# Fitting a nanobody to a Bacteroidota arsenate reductase

The starting design is a 125-residue nanobody with no dependable predicted placement on its target, an arsenate reductase (glutaredoxin) from Bacteroidota. All structures and outcomes here are computed predictions, plausible but untested by experiment.

Target sequence: MAVKLYHNTRCSKSRDVCTILEKKKVKTEVIEYLKTPLTQKELKDLLKMLNMKASELVRKGEPLFKEKYQGKKLTEVQWIKALIENPILIERPIIVKDDKAIIGRPPEKVIEFLKK

Starting nanobody: EVQLVESGGGLVQPGGSLRLSCAASGVDYDIDSMGWFRQAPGKGREFVATHTRGYVDDRTNYADSVKGRFTISRDNAGNSVYLQMNSLRAEDTAVYYCLFSDLDFGPDGAEYAYWGQGTQVTVSS

A model of the two together, with the target as the first chain:
């Protein structure tokens, strides 16, 4: 059983999910998306698996969001571009298994997700 | 609007103690990391301490120069951070900045953090 983990090593929630996966002995491909940027296709595939709009994946509490995007109305295409260009805005962690995905917040959601 | 309100700075003799407090408001998510940097006159900002909340256990980290003398803590709600400073030395004189982030921060810096305005700590006879 193998999963993909879209991971930020400086994020405690992302590290907590990583710990859960280790304790459950789940084979995991770790993707550090701040270092290896997502392509537009990869992001669109993630959004489909999450059943989310790009606007819903945006971390609105980030200083960058306040600086560049606060109060603006962007289209789905524009949000996808914004997330590709500014990956810190992408909500994390994201766990992918068998063409399904979740946001691991709170981290214990991963436990139920793995049973599916 | 995001706000950080620092307090507790002042003048103290060497060997003395101070307790710094910082409260964050205007944030619509749980704050992962809070902590302190300091800036002595004519120097760059230097990491002091961080407290990061975790699923299992919270984590703390300290600059080597303050280990054993300073203790960082958080309130139960997680929006306030405290720095207990004991056995203060002249080299601890600095402006102390509170900060918070959804990411860990440390000696390498604090990218993507919100910063307070700072509170002065002066250690002098």

Numbering runs sequentially along each chain and follows no antibody scheme. Each candidate is built from, and compared with, the best design so far, called the incumbent.

## CDR2 and CDR3 against the target

For the V56F variant, binding to the target probably improves. The nanobody now has a defined placement, with F56 of CDR2 lying against the target's helical residues D16, T19, I20 and K23. A phenyl ring can presumably cover the nonpolar parts of these side chains better than a short valine. V56F is carried forward.

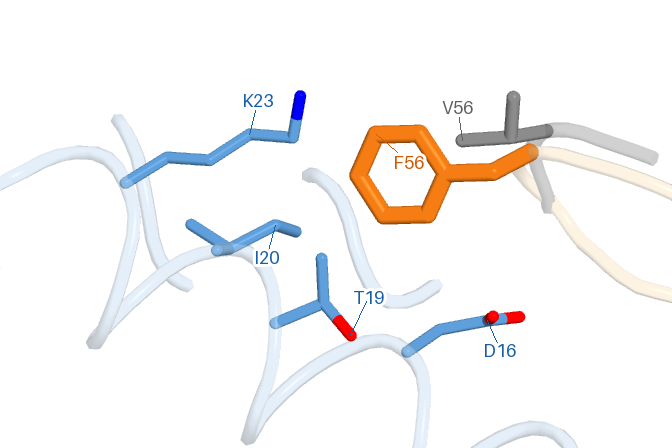
V56F beside target D16, T19, I20 and K23, with the old side chain gray, the new one orange and target residues blue. These views use one predicted model apiece and draw its polar contacts as dashes; some don't hold up in repeat predictions, and the text doesn't count them.

Given L103T+Y112M+A113V in CDR3, the model would expect diminished binding. In the incumbent, L103 rests on target R10, C11 and R92, Y112 on target I88, and A113 grazes target P63. The candidate has no reliable placement. Lost hydrophobic packing is a reasonable guess, but no single change can be blamed.

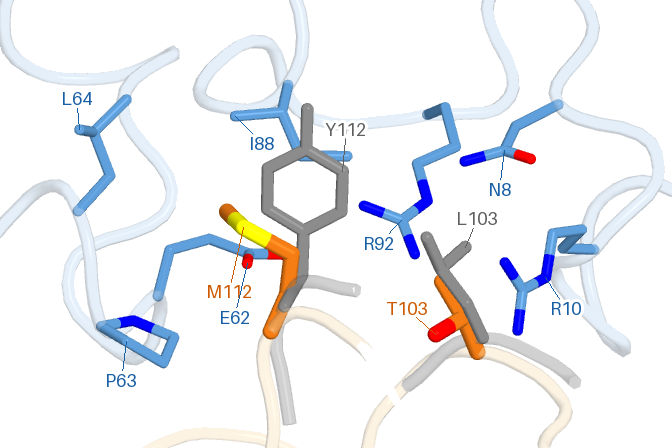
L103T and Y112M with target residues including R10, P63, I88 and R92.

The predicted consequence of S33T+D58S+L103D is weakened binding. Binder positions 33 (CDR1) and 58 (CDR2) make no lasting target contact before or after. D103 stays against target R10, loses C11, and forms a hydrogen bond to N8 and a salt bridge with R92. Binder D32 also gains hydrogen bonds to target S12, while binder D102 comes near the like charge of target E91. That repulsion, or the cost of stripping water from aspartate, may outweigh the new bonds.

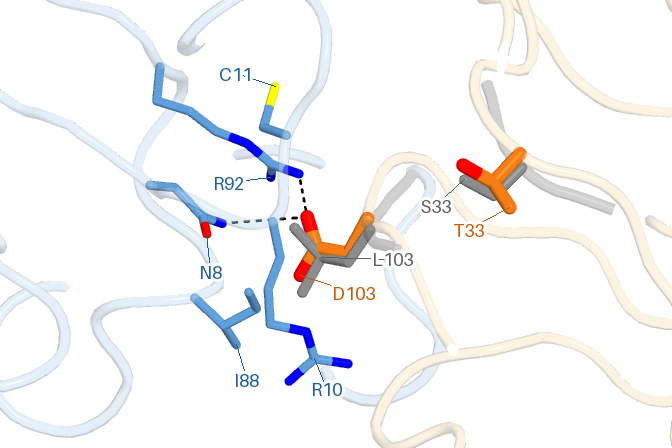
L103D and S33T with target N8, R10, C11, I88 and R92.

## CDR2 along the helix

With F56R, the binder is likely far looser than the incumbent. The ring's packing on target D16, T19, I20 and K23 goes, and the model cannot settle on a pose. Arginine could in principle pair with D16, but it probably suits I20 and the positive K23 poorly.

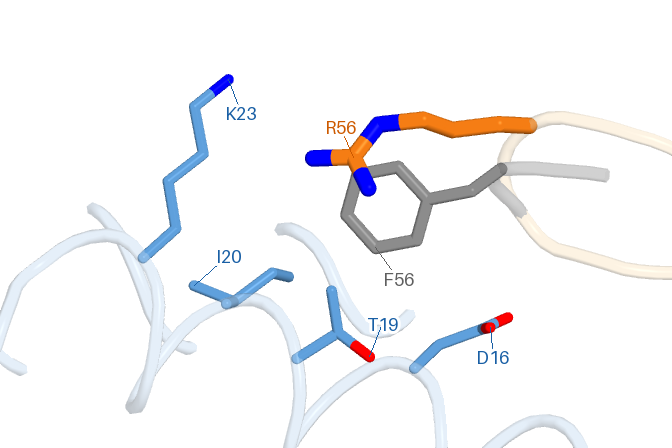
F56R with target D16, T19, I20 and K23.

For the F56S variant, binding probably deteriorates. Serine makes no lasting contact with the patch that phenylalanine covers, and a new hydrogen bond from binder D32 to target S12 does not compensate. Together with valine and arginine, this suggests that the site rewards a side chain that is both large and nonpolar.

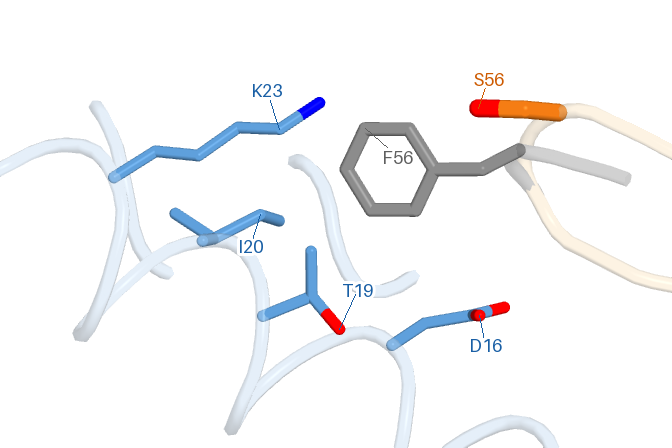
F56S with target D16, T19, I20 and K23.

Given T52H, the model would expect reduced binding. The CDR2 threonine only brushes target S12 and R15, whereas histidine presses on S12 and hydrogen-bonds to R15. Binder D32 again gains a bond to S12. These added contacts do not explain the decline.

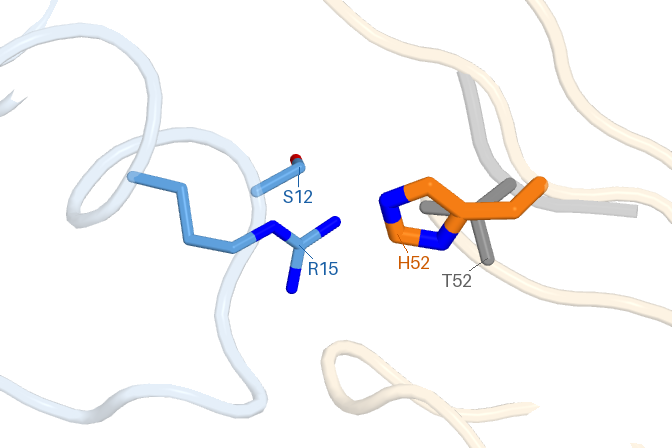
T52H with target S12 and R15.

## Around target R10 to D16, and the P63 edge

The predicted consequence of G54N+Y55R+D104S is greatly weakened binding. In the incumbent's CDR2, G54 skims target S12 and D16, while Y55 lies on target D16 and E108 and bonds to D16 through its backbone. In CDR3, D104 sits against target R10, shares a backbone hydrogen bond with it, and forms a salt bridge with target R15. The candidate has no trustworthy pose. Crowding at 54, the missing ring and the missing charge could each contribute.

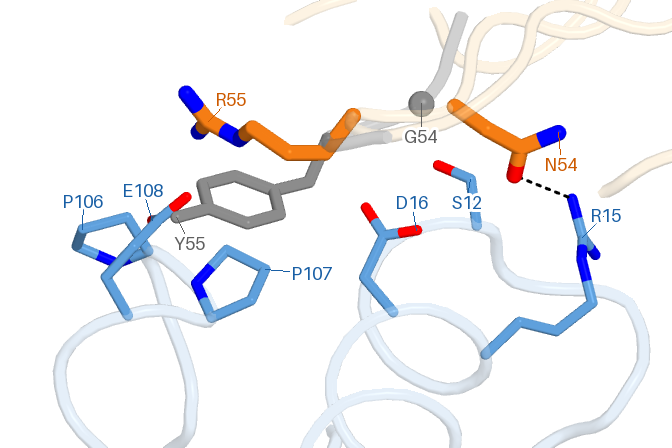
Y55R and G54N with target residues including S12, R15, D16 and E108.

A113L likely leaves the binder looser than the incumbent. This CDR3 alanine only just reaches target P63, and with leucine the placement becomes uncertain. A light contact need not mean that there is room for a bigger side chain.

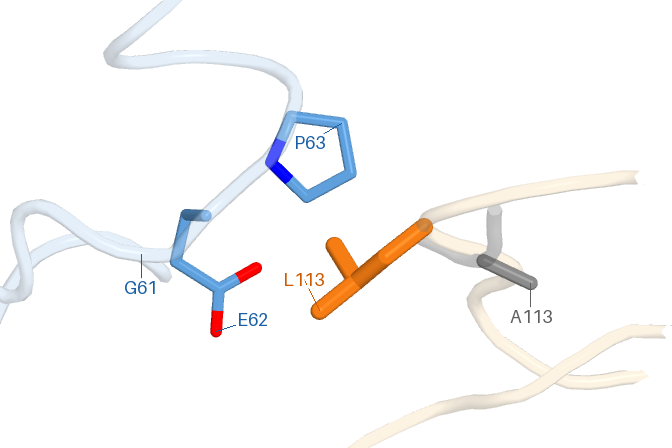
A113L laid onto the incumbent's pose, with target G61, E62 and P63.

For the D32Y variant, binding probably deteriorates sharply. The CDR1 aspartate sits against target S12 and forms a salt bridge with target K13, while tyrosine yields no convincing pose. The charge is gone, and a rigid ring may be too bulky for this polar spot.

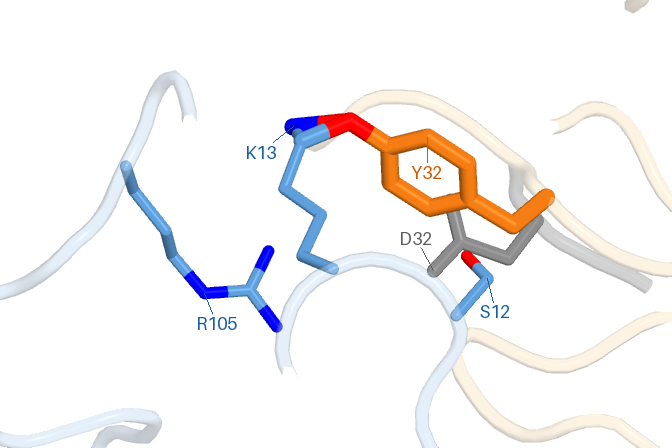
D32Y with target S12, K13 and R105.

Given D32Q+R53S+L103I, the model would expect improved binding. Q32 gives up the salt bridge with target K13, but hydrogen-bonds to the backbone of target R10 and S12 and to the S12 side chain, while resting on C11 and S12. In CDR2, S53 keeps arginine's backbone bond to target S12. I103 retains only target R10 from leucine's contacts. Binder D102 gains a backbone bond to target R92, but loses its packing on target R59 and its salt bridges with R92 and R105.

Glutamine's flexible amide can both donate and accept hydrogen bonds, which may suit exposed backbone, although its contribution is not isolated. All three changes are carried forward.

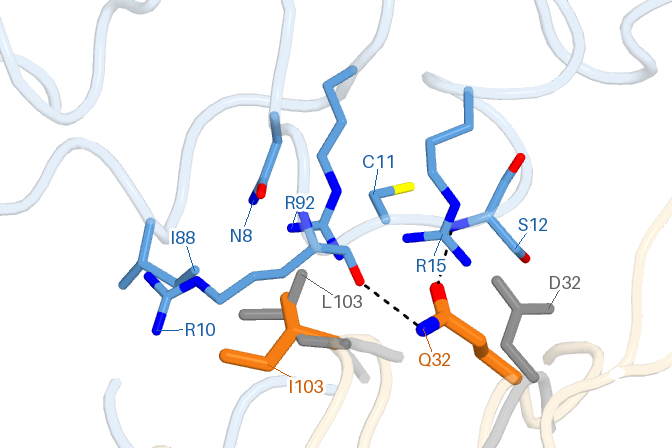
D32Q and L103I with target residues including R10, C11, S12 and R92.

## Charged side chains in CDR3 and CDR2

The predicted consequence of D102T is much weaker binding. The CDR3 aspartate forms a salt bridge with target R59, despite lying near the negative E62. Threonine touches and hydrogen-bonds to E62 and keeps the backbone bond to target R92. However, the R59 bridge disappears, as does one between binder E111 and target R10. Those charge pairs seem to matter more than relieving the repulsion.

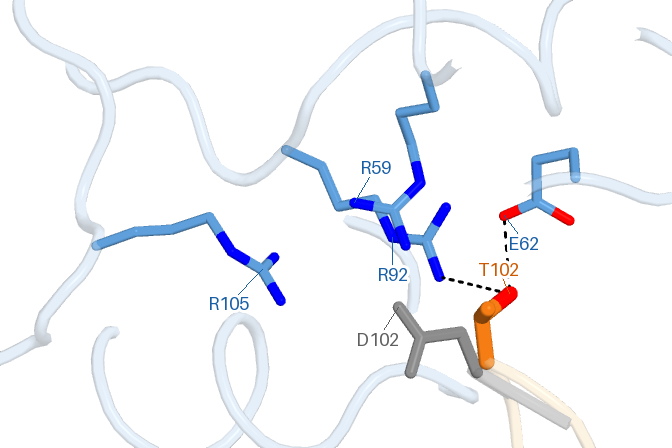
D102T with target R59, E62, R92 and R105.

With R59A, binding is likely on par with the incumbent's. The binder's own R59, in CDR2, lies near the like charge of target R15, and alanine has no lasting target contact. Removing this apparent repulsion brings no clear benefit, so the incumbent stays.

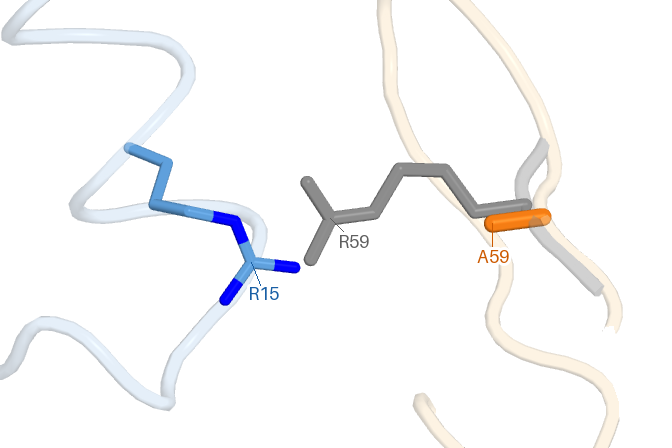
Binder change R59A with target R15.

For the D104E variant, binding probably deteriorates severely. Aspartate holds target R10 through packing and a backbone bond while pairing with target R15, but glutamate leaves the nanobody without a settled placement. Since the charge is unchanged, the extra methylene presumably upsets a tight geometry.

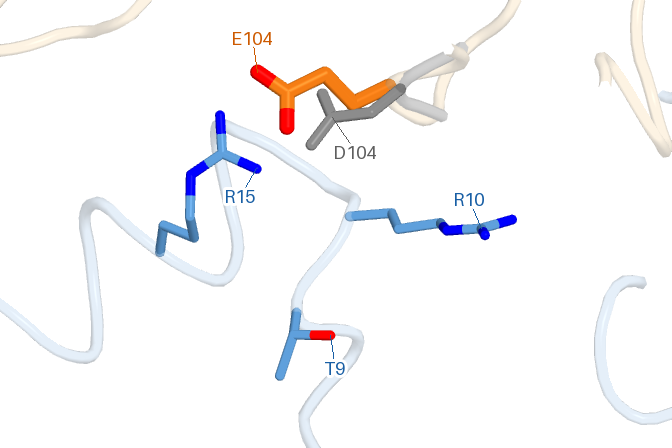
D104E with target T9, R10 and R15.

Given D58S, the model would expect stronger binding. Neither side chain at this CDR2 position touches the target consistently, so contacts do not explain the gain. The same change appears in the unsuccessful S33T+D58S+L103D candidate, on an earlier background, a reminder that a group's outcome need not apply to each member. D58S is carried forward.

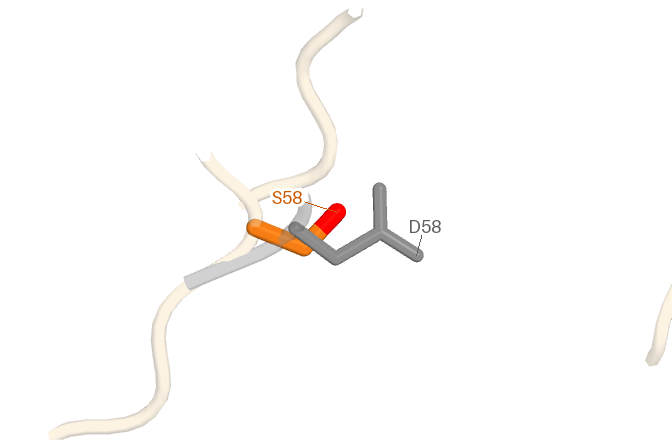
D58S, with no target residue near enough to be drawn.

The predicted consequence of G54R+F56Y+D104K is far weaker binding. In the incumbent, G54 grazes target S12 and D16, F56 covers D16, T19 and I20 with a backbone bond to D16, and D104 engages target R10 and R15. The candidate cannot be placed reliably. A lysine beside two arginines is an obvious suspect, but its effect cannot be separated from the bulk at 54 or the hydroxyl at 56.

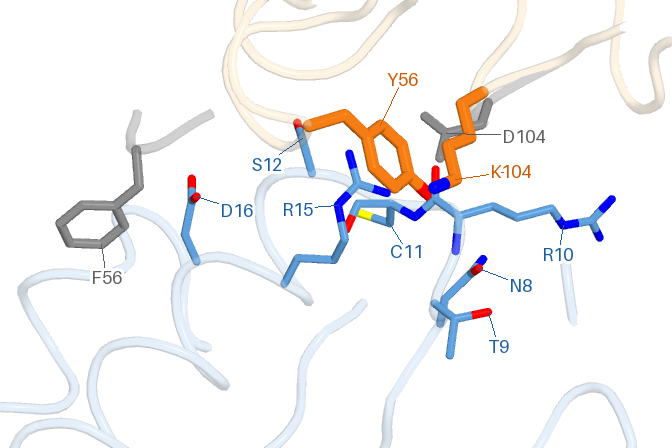
F56Y and D104K laid onto the incumbent's pose, with target residues including R10, S12, R15 and D16.

## The whole interface

The best design overall carries D32Q+R53S+V56F+D58S+L103I. It is predicted to bind far better than the start, with moderate confidence in the modelled interface.

Final nanobody: EVQLVESGGGLVQPGGSLRLSCAASGVDYDIQSMGWFRQAPGKGREFVATHTSGYFDSRTNYADSVKGRFTISRDNAGNSVYLQMNSLRAEDTAVYYCLFSDIDFGPDGAEYAYWGQGTQVTVSS

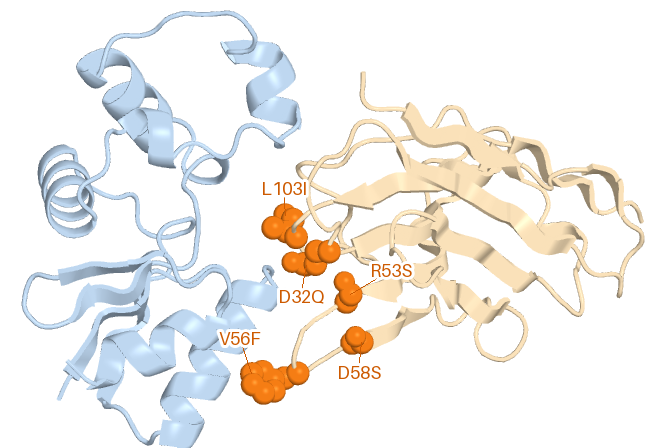
The final complex, with the target pale blue, the binder pale orange and side chains that differ from the start as orange spheres.

The predictions favor a large nonpolar ring at binder position 56, over target D16, T19 and I20. They also favor aspartates at 102 and 104, paired with target R59 and R15 respectively, and at 104 charge alone is not enough. Glutamine at 32, bonding to the target backbone at R10 and S12, is favored as a set with serine at 53 and isoleucine at 103. Serine is preferred to aspartate at 58, for reasons the contacts do not reveal.

Supporting contacts, none tested alone, come from binder Y29 on target G61, Y114 on G61 and P63, Y55 on D16 and E108, Y112 on I88, and E111 paired with R10.

The predictions argue against small or positive side chains at binder position 56, neutralizing 102, lengthening 104, and adding bulk as tyrosine at 32, histidine at 52 or leucine at 113. Extra hydrogen bonds alone are a poor guide here, especially when they cost a salt bridge or nonpolar packing.